Nanobody design against a bacterial SCP orthologue domain

An arginine in a loop stands out on this site, which is otherwise made up largely of small or hydrophobic residues on helices and an extended loop. The target was a bacterial SCP orthologue domain-containing protein from Actinomycetes, possibly a single domain of it, and the binder was a nanobody (VHH). Every structure below, and every gain, loss or tie, was computed rather than measured.

Target sequence: MRDAVRVLLGALADLAPGRSVEVRVPPYGAIQCVAGPRHTRGTPPNVIETDPRTWIDLATGRSSWADAVNSGRVRASGNRADLTPYLPLAGRTPTAGAAGEA

Starting nanobody: QVQLQESGGGVVGPGGSLRLACAFSGRGVYINTIAWFRQTPGEERDFVAAINLILGETSYGDFVEGRFTITRDNAKNTVNLQMNFLKPEDTADYYCAATLLLSRRPGPDYWGQGTQVTVSS

Structure prediction before any mutation:
Amino acid sequence: MRDAVRVLLGALADLAPGRSVEVRVPPYGAIQCVAGPRHTRGTPPNVIETDPRTWIDLATGRSSWADAVNSGRVRASGNRADLTPYLPLAGRTPTAGAAGEA
Amino acid sequence: QVQLQESGGGVVGPGGSLRLACAFSGRGVYINTIAWFRQTPGEERDFVAAINLILGETSYGDFVEGRFTITRDNAKNTVNLQMNFLKPEDTADYYCAATLLLSRRPGPDYWGQGTQVTVSS
């Protein structure tokens, strides 16, 4: 679980480089991502916090951002704390006989 | 960016075993899946097995019927295919293939050069 969380966080940082949003997945890691203004003193930070299982489900497409936020599995604070444009990171494992669904 | 090198092919009698290895490396990319495919002359490549390097999930083509096992050796950056109870029908070129995590396409992004497996009667 630790390695999967860290790889997927690294992939998000590469997909959407920047320092405007912090994504935290305790206890395994945190990254900054998404282009835009850096957080400045005196403004609320853009922070996303979730648990390892929820993060993996979001990144692999097993759960949607909206469902995770609405159910309280993701805590998002700040005006820019929305990962919808970047998720999921991974598609399904390809097979010769079965097409994955889009 | 990604290099794949197959090894372990050879000639074996029916009922025999072989172990294929795929050494993989990549810089600046995330590999999601390592898979094995096989091909006989004049035919399309058939899916043999895949392992998701992030989730650890495995899958197999129907013709495998429990005879092959795909595993990962994290220390050596290799994925192995243990092939048991080999049949003449398993004779083919075997290819290692990689799919990147951030790929938008449905198929593998990279292919190895292949290793020949021959099951002679």
């Amino acid at each position: 679980m630790r390695d999967a969380v860290r790889v997927l966080l690294g992939a998000l940082a590469d997909l959407a480089p920047g320092r405007s949003v912090e994504v935290r997945v305790p206890p395994y890691g945190a990254i900054q991502c998404v282009a835009g203004p850096r957080h400045t003193r005196g403004t609320p930070p853009n922070v996303i916090e979730t648990d390892p299982r929820t993060w993996i489900d979001l990144a692999t497409g097993r759960s949607s951002w909206a469902d995770a936020v609405n159910s309280g599995r993701v805590r998002a604070s700040g005006n820019r704390a929305d990962l919808t444009p970047y998720l999921p990171l991974a598609g399904r494992t390809p097979t010769a006989g079965a097409a994955g669904e889009a | 960016q990604v290099q794949l090198q197959e090894s372990g092919g050879g000639v074996v009698g029916p009922g025999g075993s072989l172990r294929l290895a795929c050494a993989f490396s990549g810089r600046g990319v995330y590999i999601n899946t390592i898979a094995w495919f096989r091909q006989t002359p004049g035919e399309e490549r058939d899916f043999v097995a895949a392992i998701n390097l992030i989730l650890g999930e495995t899958s197999y083509g129907d013709f495998v019927e429990g005879r092959f096992t795909i595993t990962r050796d994290n220390a050596k950056n290799t994925v192995n295919l243990q092939m048991n109870f080999l049949k003449p029908e398993d004779t083919a070129d075997y290819y290692c293939a990689a799919t990147l995590l951030l790929s938008r396409r449905p198929g593998p992004d990279y292919w190895g050069q292949g290793t020949q497996v021959t099951v002679s009667s």

Numbering runs sequentially along each chain and follows no antibody scheme. In the starting model, the nanobody's Tyr30 and Ile54 lay along a target helix, Leu101 and Leu102 reached between that helix and the extended loop, and Glu57 paired with the arginine, target Arg62. All mutations were in the nanobody. Each mutant was made from and compared with the baseline, the best design up to that point.

Changing tyrosine 30 to methionine in CDR1 and isoleucine 54 to phenylalanine in CDR2 was computed to be unfavorable. Tyr30 had rested against target Val7, Gly10 and Ala11, hydrogen bonding to Asp14 and the Gly10 backbone, while Ile54 had covered target Ala4 and Leu8. The mutant could not be placed reliably. Methionine lacks the hydroxyl and phenylalanine adds bulk, so either may have been responsible.

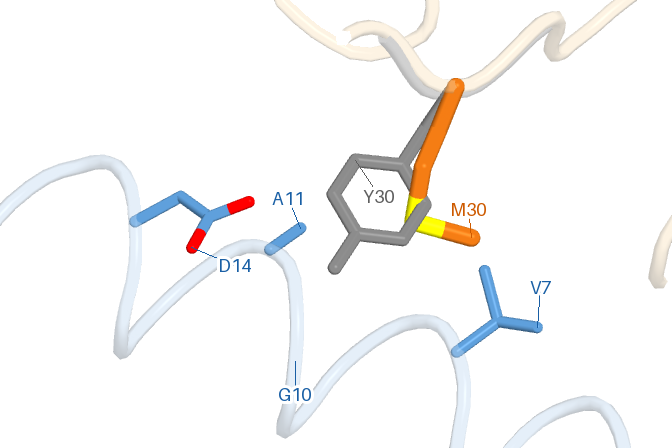
Tyrosine 30 to methionine, overlaid on the earlier pose near target Val7, Gly10, Ala11 and Asp14, with the old side chain gray, the new one orange and target residues blue. These views use one predicted model apiece and draw its polar contacts as dashes; some don't hold up in repeat predictions, and the text doesn't count them.

With asparagine 32 to threonine, in CDR1, predicted affinity fell. Asn32 had only grazed target Gly91, and the mutant's position was uncertain, so the contacts left the loss unexplained.

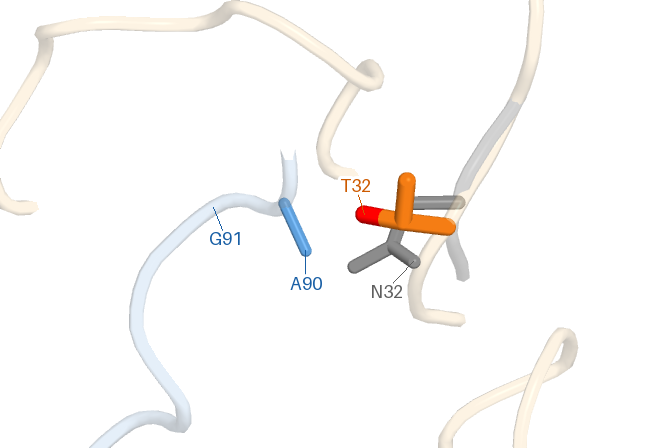
Asparagine 32 to threonine beside target Ala90 and Gly91.

Tyrosine 30 to lysine with isoleucine 54 to glutamine made the modelled interface deteriorate sharply, and no dependable pose emerged. Both put polar groups against a largely hydrophobic helix face, a plausible cost even with target Asp14 nearby to attract the lysine.

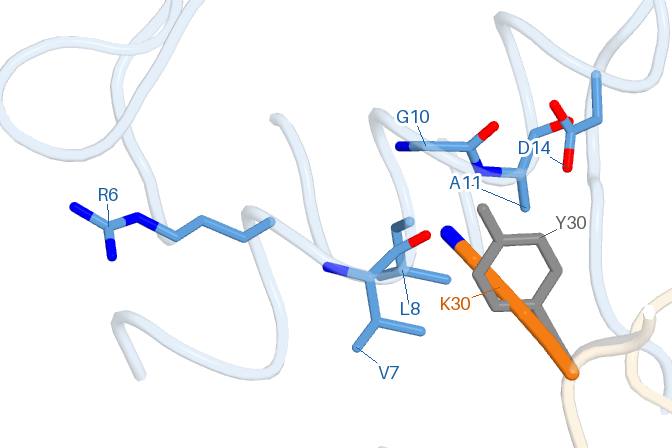
Tyrosine 30 to lysine, overlaid on the earlier pose near target Val7, Gly10, Ala11 and Asp14.

Glycine 56 to aspartate, in CDR2, was computed to be neutral and was not kept. Neither residue made lasting contact with the target.

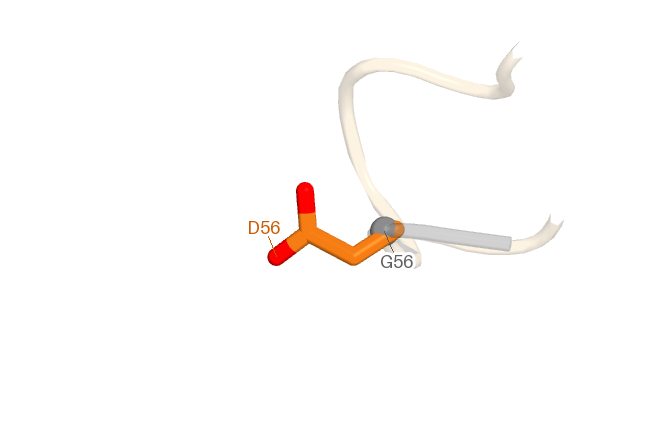
Glycine 56 to aspartate, with no target residue close enough to draw.

When glutamate 57 to aspartate in CDR2 was combined with leucine 100 to arginine in CDR3, predicted affinity fell. Glu57 had formed the salt bridge to target Arg62, whereas Leu100 had no consistent partner. The shorter acid may have reached poorly, but the pose was unreliable and the two effects could not be separated.

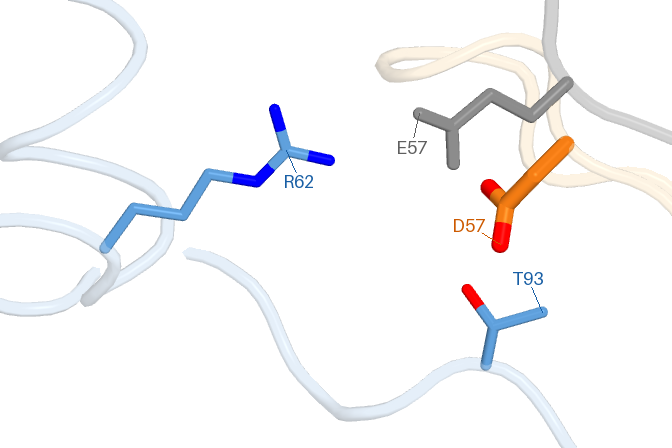
Glutamate 57 to aspartate near target Arg62 and Thr93.

Asparagine 52 to leucine in CDR2 and leucine 101 to methionine in CDR3 left the modelled interface about as good as before, and the baseline stood. The nanobody shifted, and position 52 traded a faint touch on target Thr93 for packing against Gly91. Met101 kept leucine's contacts with target Leu8 and Ala90 but exchanged Ala11 for Val7 and Leu89, apparently one hydrophobic fit for another.

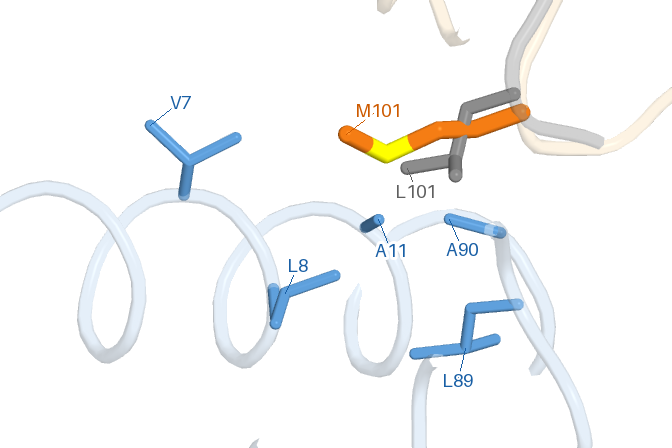
Leucine 101 to methionine among target Val7, Leu8, Ala11, Leu89 and Ala90.

Predicted affinity also held level with tyrosine 30 to tryptophan plus leucine 102 to tyrosine in CDR3, and neither was retained. In a shifted pose, Trp30 covered the same helix patch and still hydrogen bonded to target Asp14, though no longer to Gly10. Tyr102 left target Leu89 for Leu15, staying against Ala11 and bonding to its backbone. Both positions seemed to have room for a larger ring.

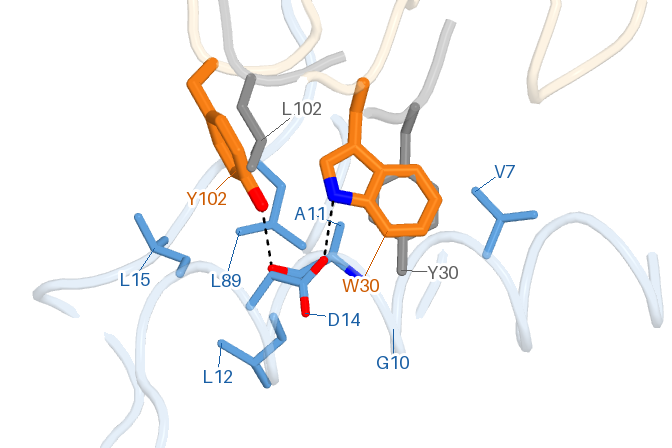
Tyrosine 30 to tryptophan and leucine 102 to tyrosine near target Val7, Gly10, Ala11, Asp14, Leu15 and Leu89.

The pairing of asparagine 32 to arginine with isoleucine 54 to threonine was computed to be strongly unfavorable and yielded no trustworthy pose. Threonine offers target Ala4 and Leu8 less hydrophobic surface, and arginine would bring a long, positive side chain near target Arg92. Either could have hurt.

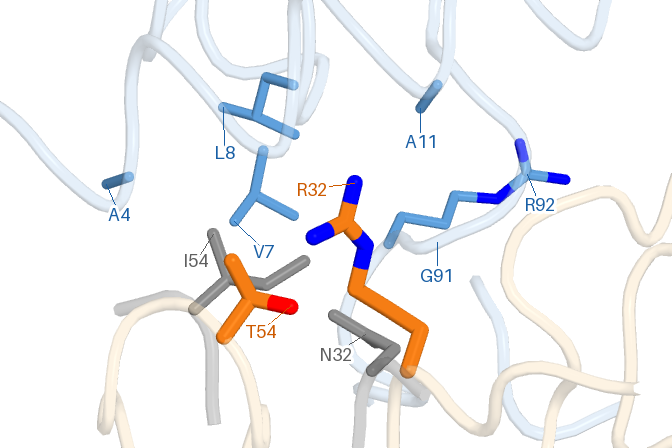
Isoleucine 54 to threonine and asparagine 32 to arginine near target Ala4, Leu8, Gly91 and Arg92.

Asparagine 52 to threonine together with glutamate 57 to tyrosine made predicted affinity fall steeply. The mutant's placement was uncertain. Since Asn52 had hardly met target Thr93, losing the charge opposite target Arg62 was the likelier cause.

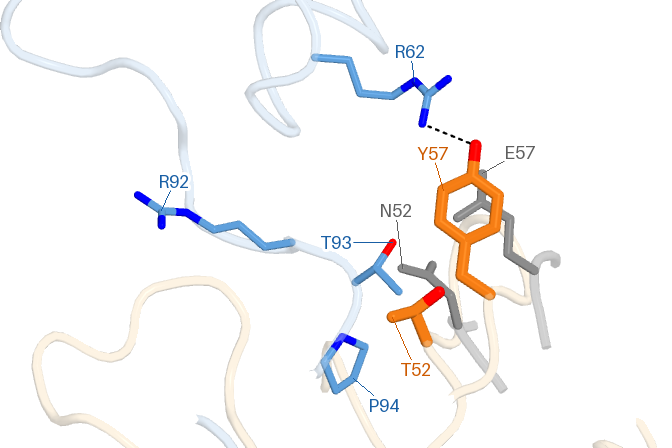
Glutamate 57 to tyrosine and asparagine 52 to threonine near target Arg62, Arg92 and Thr93.

With leucine 101 to valine alone, the modelled interface improved, and this mutant became the baseline. Leucine had touched target Leu8, Ala11 and Ala90, while valine settled against Leu89. The nanobody's Asn32 gained a hydrogen bond to the target Gly91 backbone, and its Leu102 gained a backbone-to-backbone bond with target Leu89. The shorter side chain probably let CDR3 draw closer to the target loop.

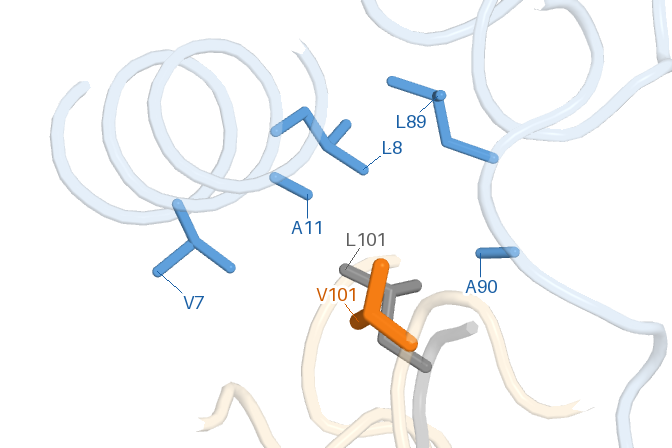
Leucine 101 to valine among target Val7, Leu8, Ala11, Leu89 and Ala90.

Glutamate 57 to glutamine was computed to be highly unfavorable. Glutamate had held target Arg62 by a salt bridge and Thr93 by a hydrogen bond, but glutamine only brushed Arg62. The nanobody's Ser59 also lost its bond to the target Pro94 backbone. Because the two side chains are nearly the same size, this pointed to the charge as what mattered.

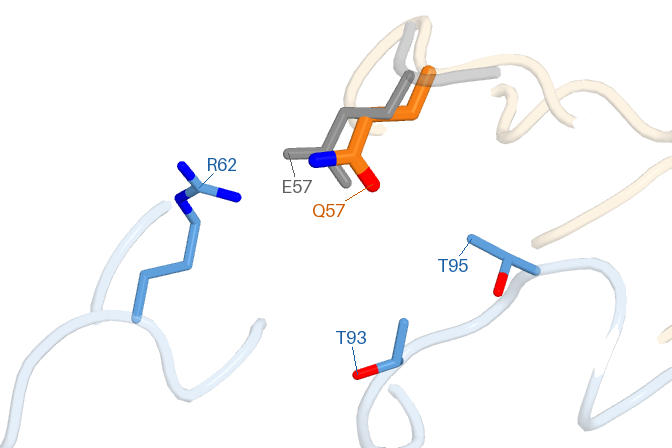
Glutamate 57 to glutamine near target Arg62, Thr93 and Thr95.

Glycine 28 to asparagine and asparagine 32 to leucine, both in CDR1, left predicted affinity essentially unchanged and were set aside. Position 28 lost a marginal contact with target Asp14, and position 32 swapped its bond to target Gly91 for packing on Ala90. As the pose moved, Val101 reached target Leu8 but Leu102 lost its backbone bond to target Leu89, so gains and losses may have cancelled.

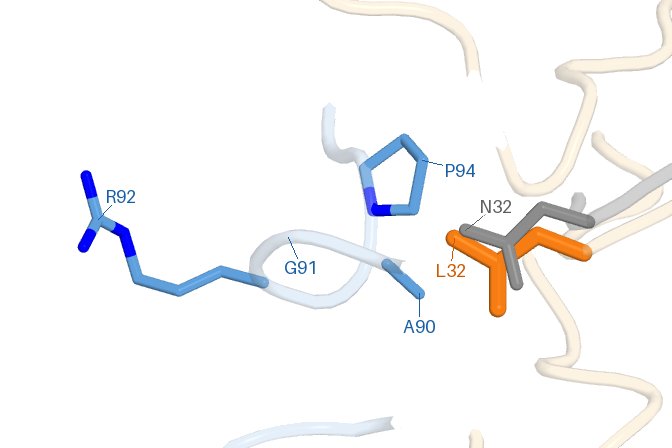
Asparagine 32 to leucine beside target Ala90, Gly91, Arg92 and Pro94.

When asparagine 32 to leucine was paired instead with glycine 107 to phenylalanine in CDR3, predicted affinity rose, and both entered the baseline. Leu32 again exchanged the bond to target Gly91 for contact with Ala90. Phe107 lay against target Ala98 and Ala99, where glycine had made no stable contact. The pose shifted, bringing framework Phe37 onto target Thr95 and Ala96 while Phe47 let go of target Pro94 and Ala96. Wider coverage of the loop may explain the gain, though neither mutation was tested alone.

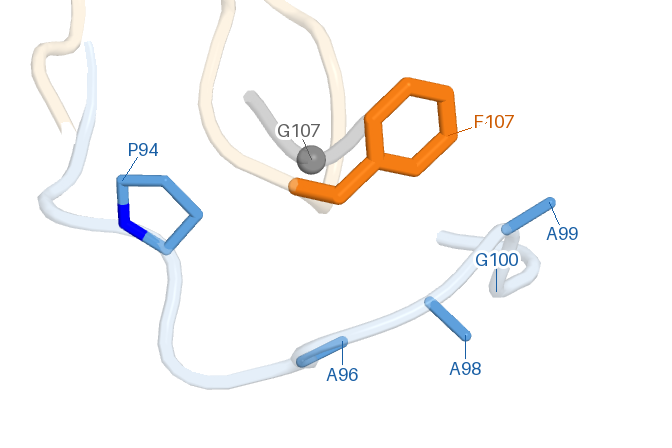
Glycine 107 to phenylalanine near target Pro94, Ala96, Ala98 and Ala99.

Threonine 33 to serine in CDR1 with phenylalanine 107 to threonine was computed to be favorable, and the pair was carried forward. Ser33 kept threonine's packing on target Thr93 and added a hydrogen bond to it. Thr107 touched target Ala96 in place of Ala98 and Ala99, and Leu32 moved from target Ala90 to Arg92. Smaller side chains may have fitted the loop more snugly, but the credit could not be divided.

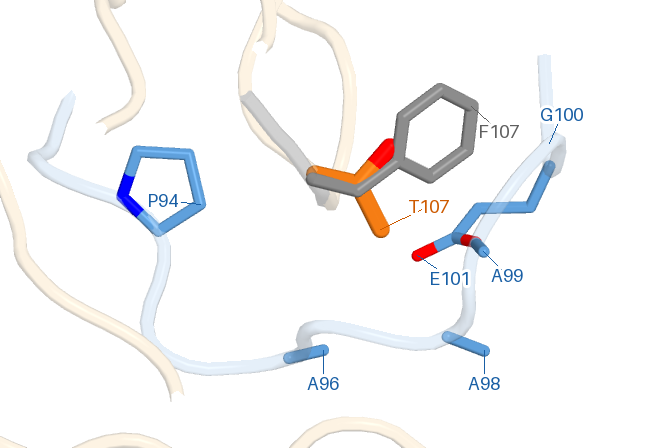
Phenylalanine 107 to threonine near target Pro94, Ala96, Ala98 and Ala99.

The modelled interface deteriorated greatly with valine 101 to alanine. In this baseline, Val101 had nestled against target Ala11, Leu89 and Ala90, its backbone bonded to that of Gly91. The mutant had no reliable pose, presumably because a methyl group was too small to fill the space between helix and loop.

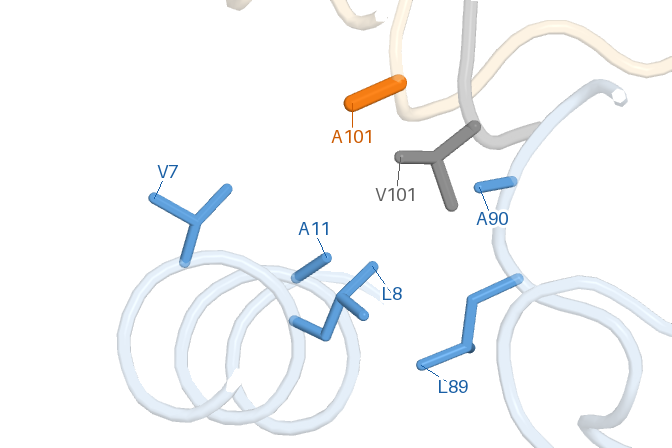
Valine 101 to alanine among target Leu8, Ala11, Leu89 and Ala90.

Glutamate 57 to aspartate with threonine 107 to glutamine sent predicted affinity down sharply. Asp57 scarcely reached target Arg62, and the salt bridge was gone. Gln107 left target Ala96 to hydrogen bond with the target's Glu101. Despite some new packing by Leu32 and Phe47, Ser33 lost its bond to target Thr93 and Phe37 came off target Thr95 and Ala96. The shortened acid was a likely contributor, although the glutamine may also have cost something.

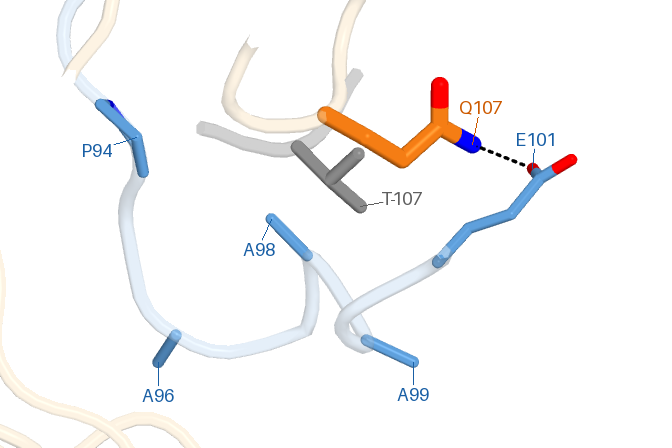
Threonine 107 to glutamine near target Ala96, Ala98, Ala99 and Glu101.

The best design overall carried asparagine 32 to leucine, threonine 33 to serine, leucine 101 to valine and glycine 107 to threonine. Its predicted affinity was far above that of the start, and its interface was modelled with confidence.

Final nanobody: QVQLQESGGGVVGPGGSLRLACAFSGRGVYILSIAWFRQTPGEERDFVAAINLILGETSYGDFVEGRFTITRDNAKNTVNLQMNFLKPEDTADYYCAATLVLSRRPTPDYWGQGTQVTVSS

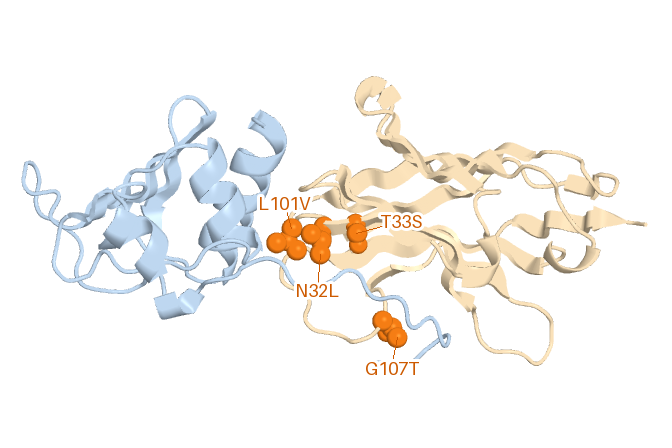
The whole final complex, with the target pale blue, the nanobody pale orange and side chains that differ from the start as orange spheres.

The predictions favored two features most clearly: glutamate at nanobody position 57, opposite target Arg62, and a compact hydrophobic residue at 101, where valine beat both leucine and alanine. Along the target helix they favored a hydrogen-bonding aromatic at 30, isoleucine at 54 and a large hydrophobic or aromatic residue at 102, although these were varied only in pairs. The target's extended loop was best served by Leu32, Ser33 and Thr107 together, supported by framework Phe37 and Phe47 and by Arg104 bonding to the backbone of target Pro88 and Leu89. The changes to avoid were neutralizing or shortening Glu57, shrinking position 101 to alanine, putting threonine at 32 and, on the evidence of double mutants, replacing Tyr30 or Ile54 with polar, non-aromatic side chains.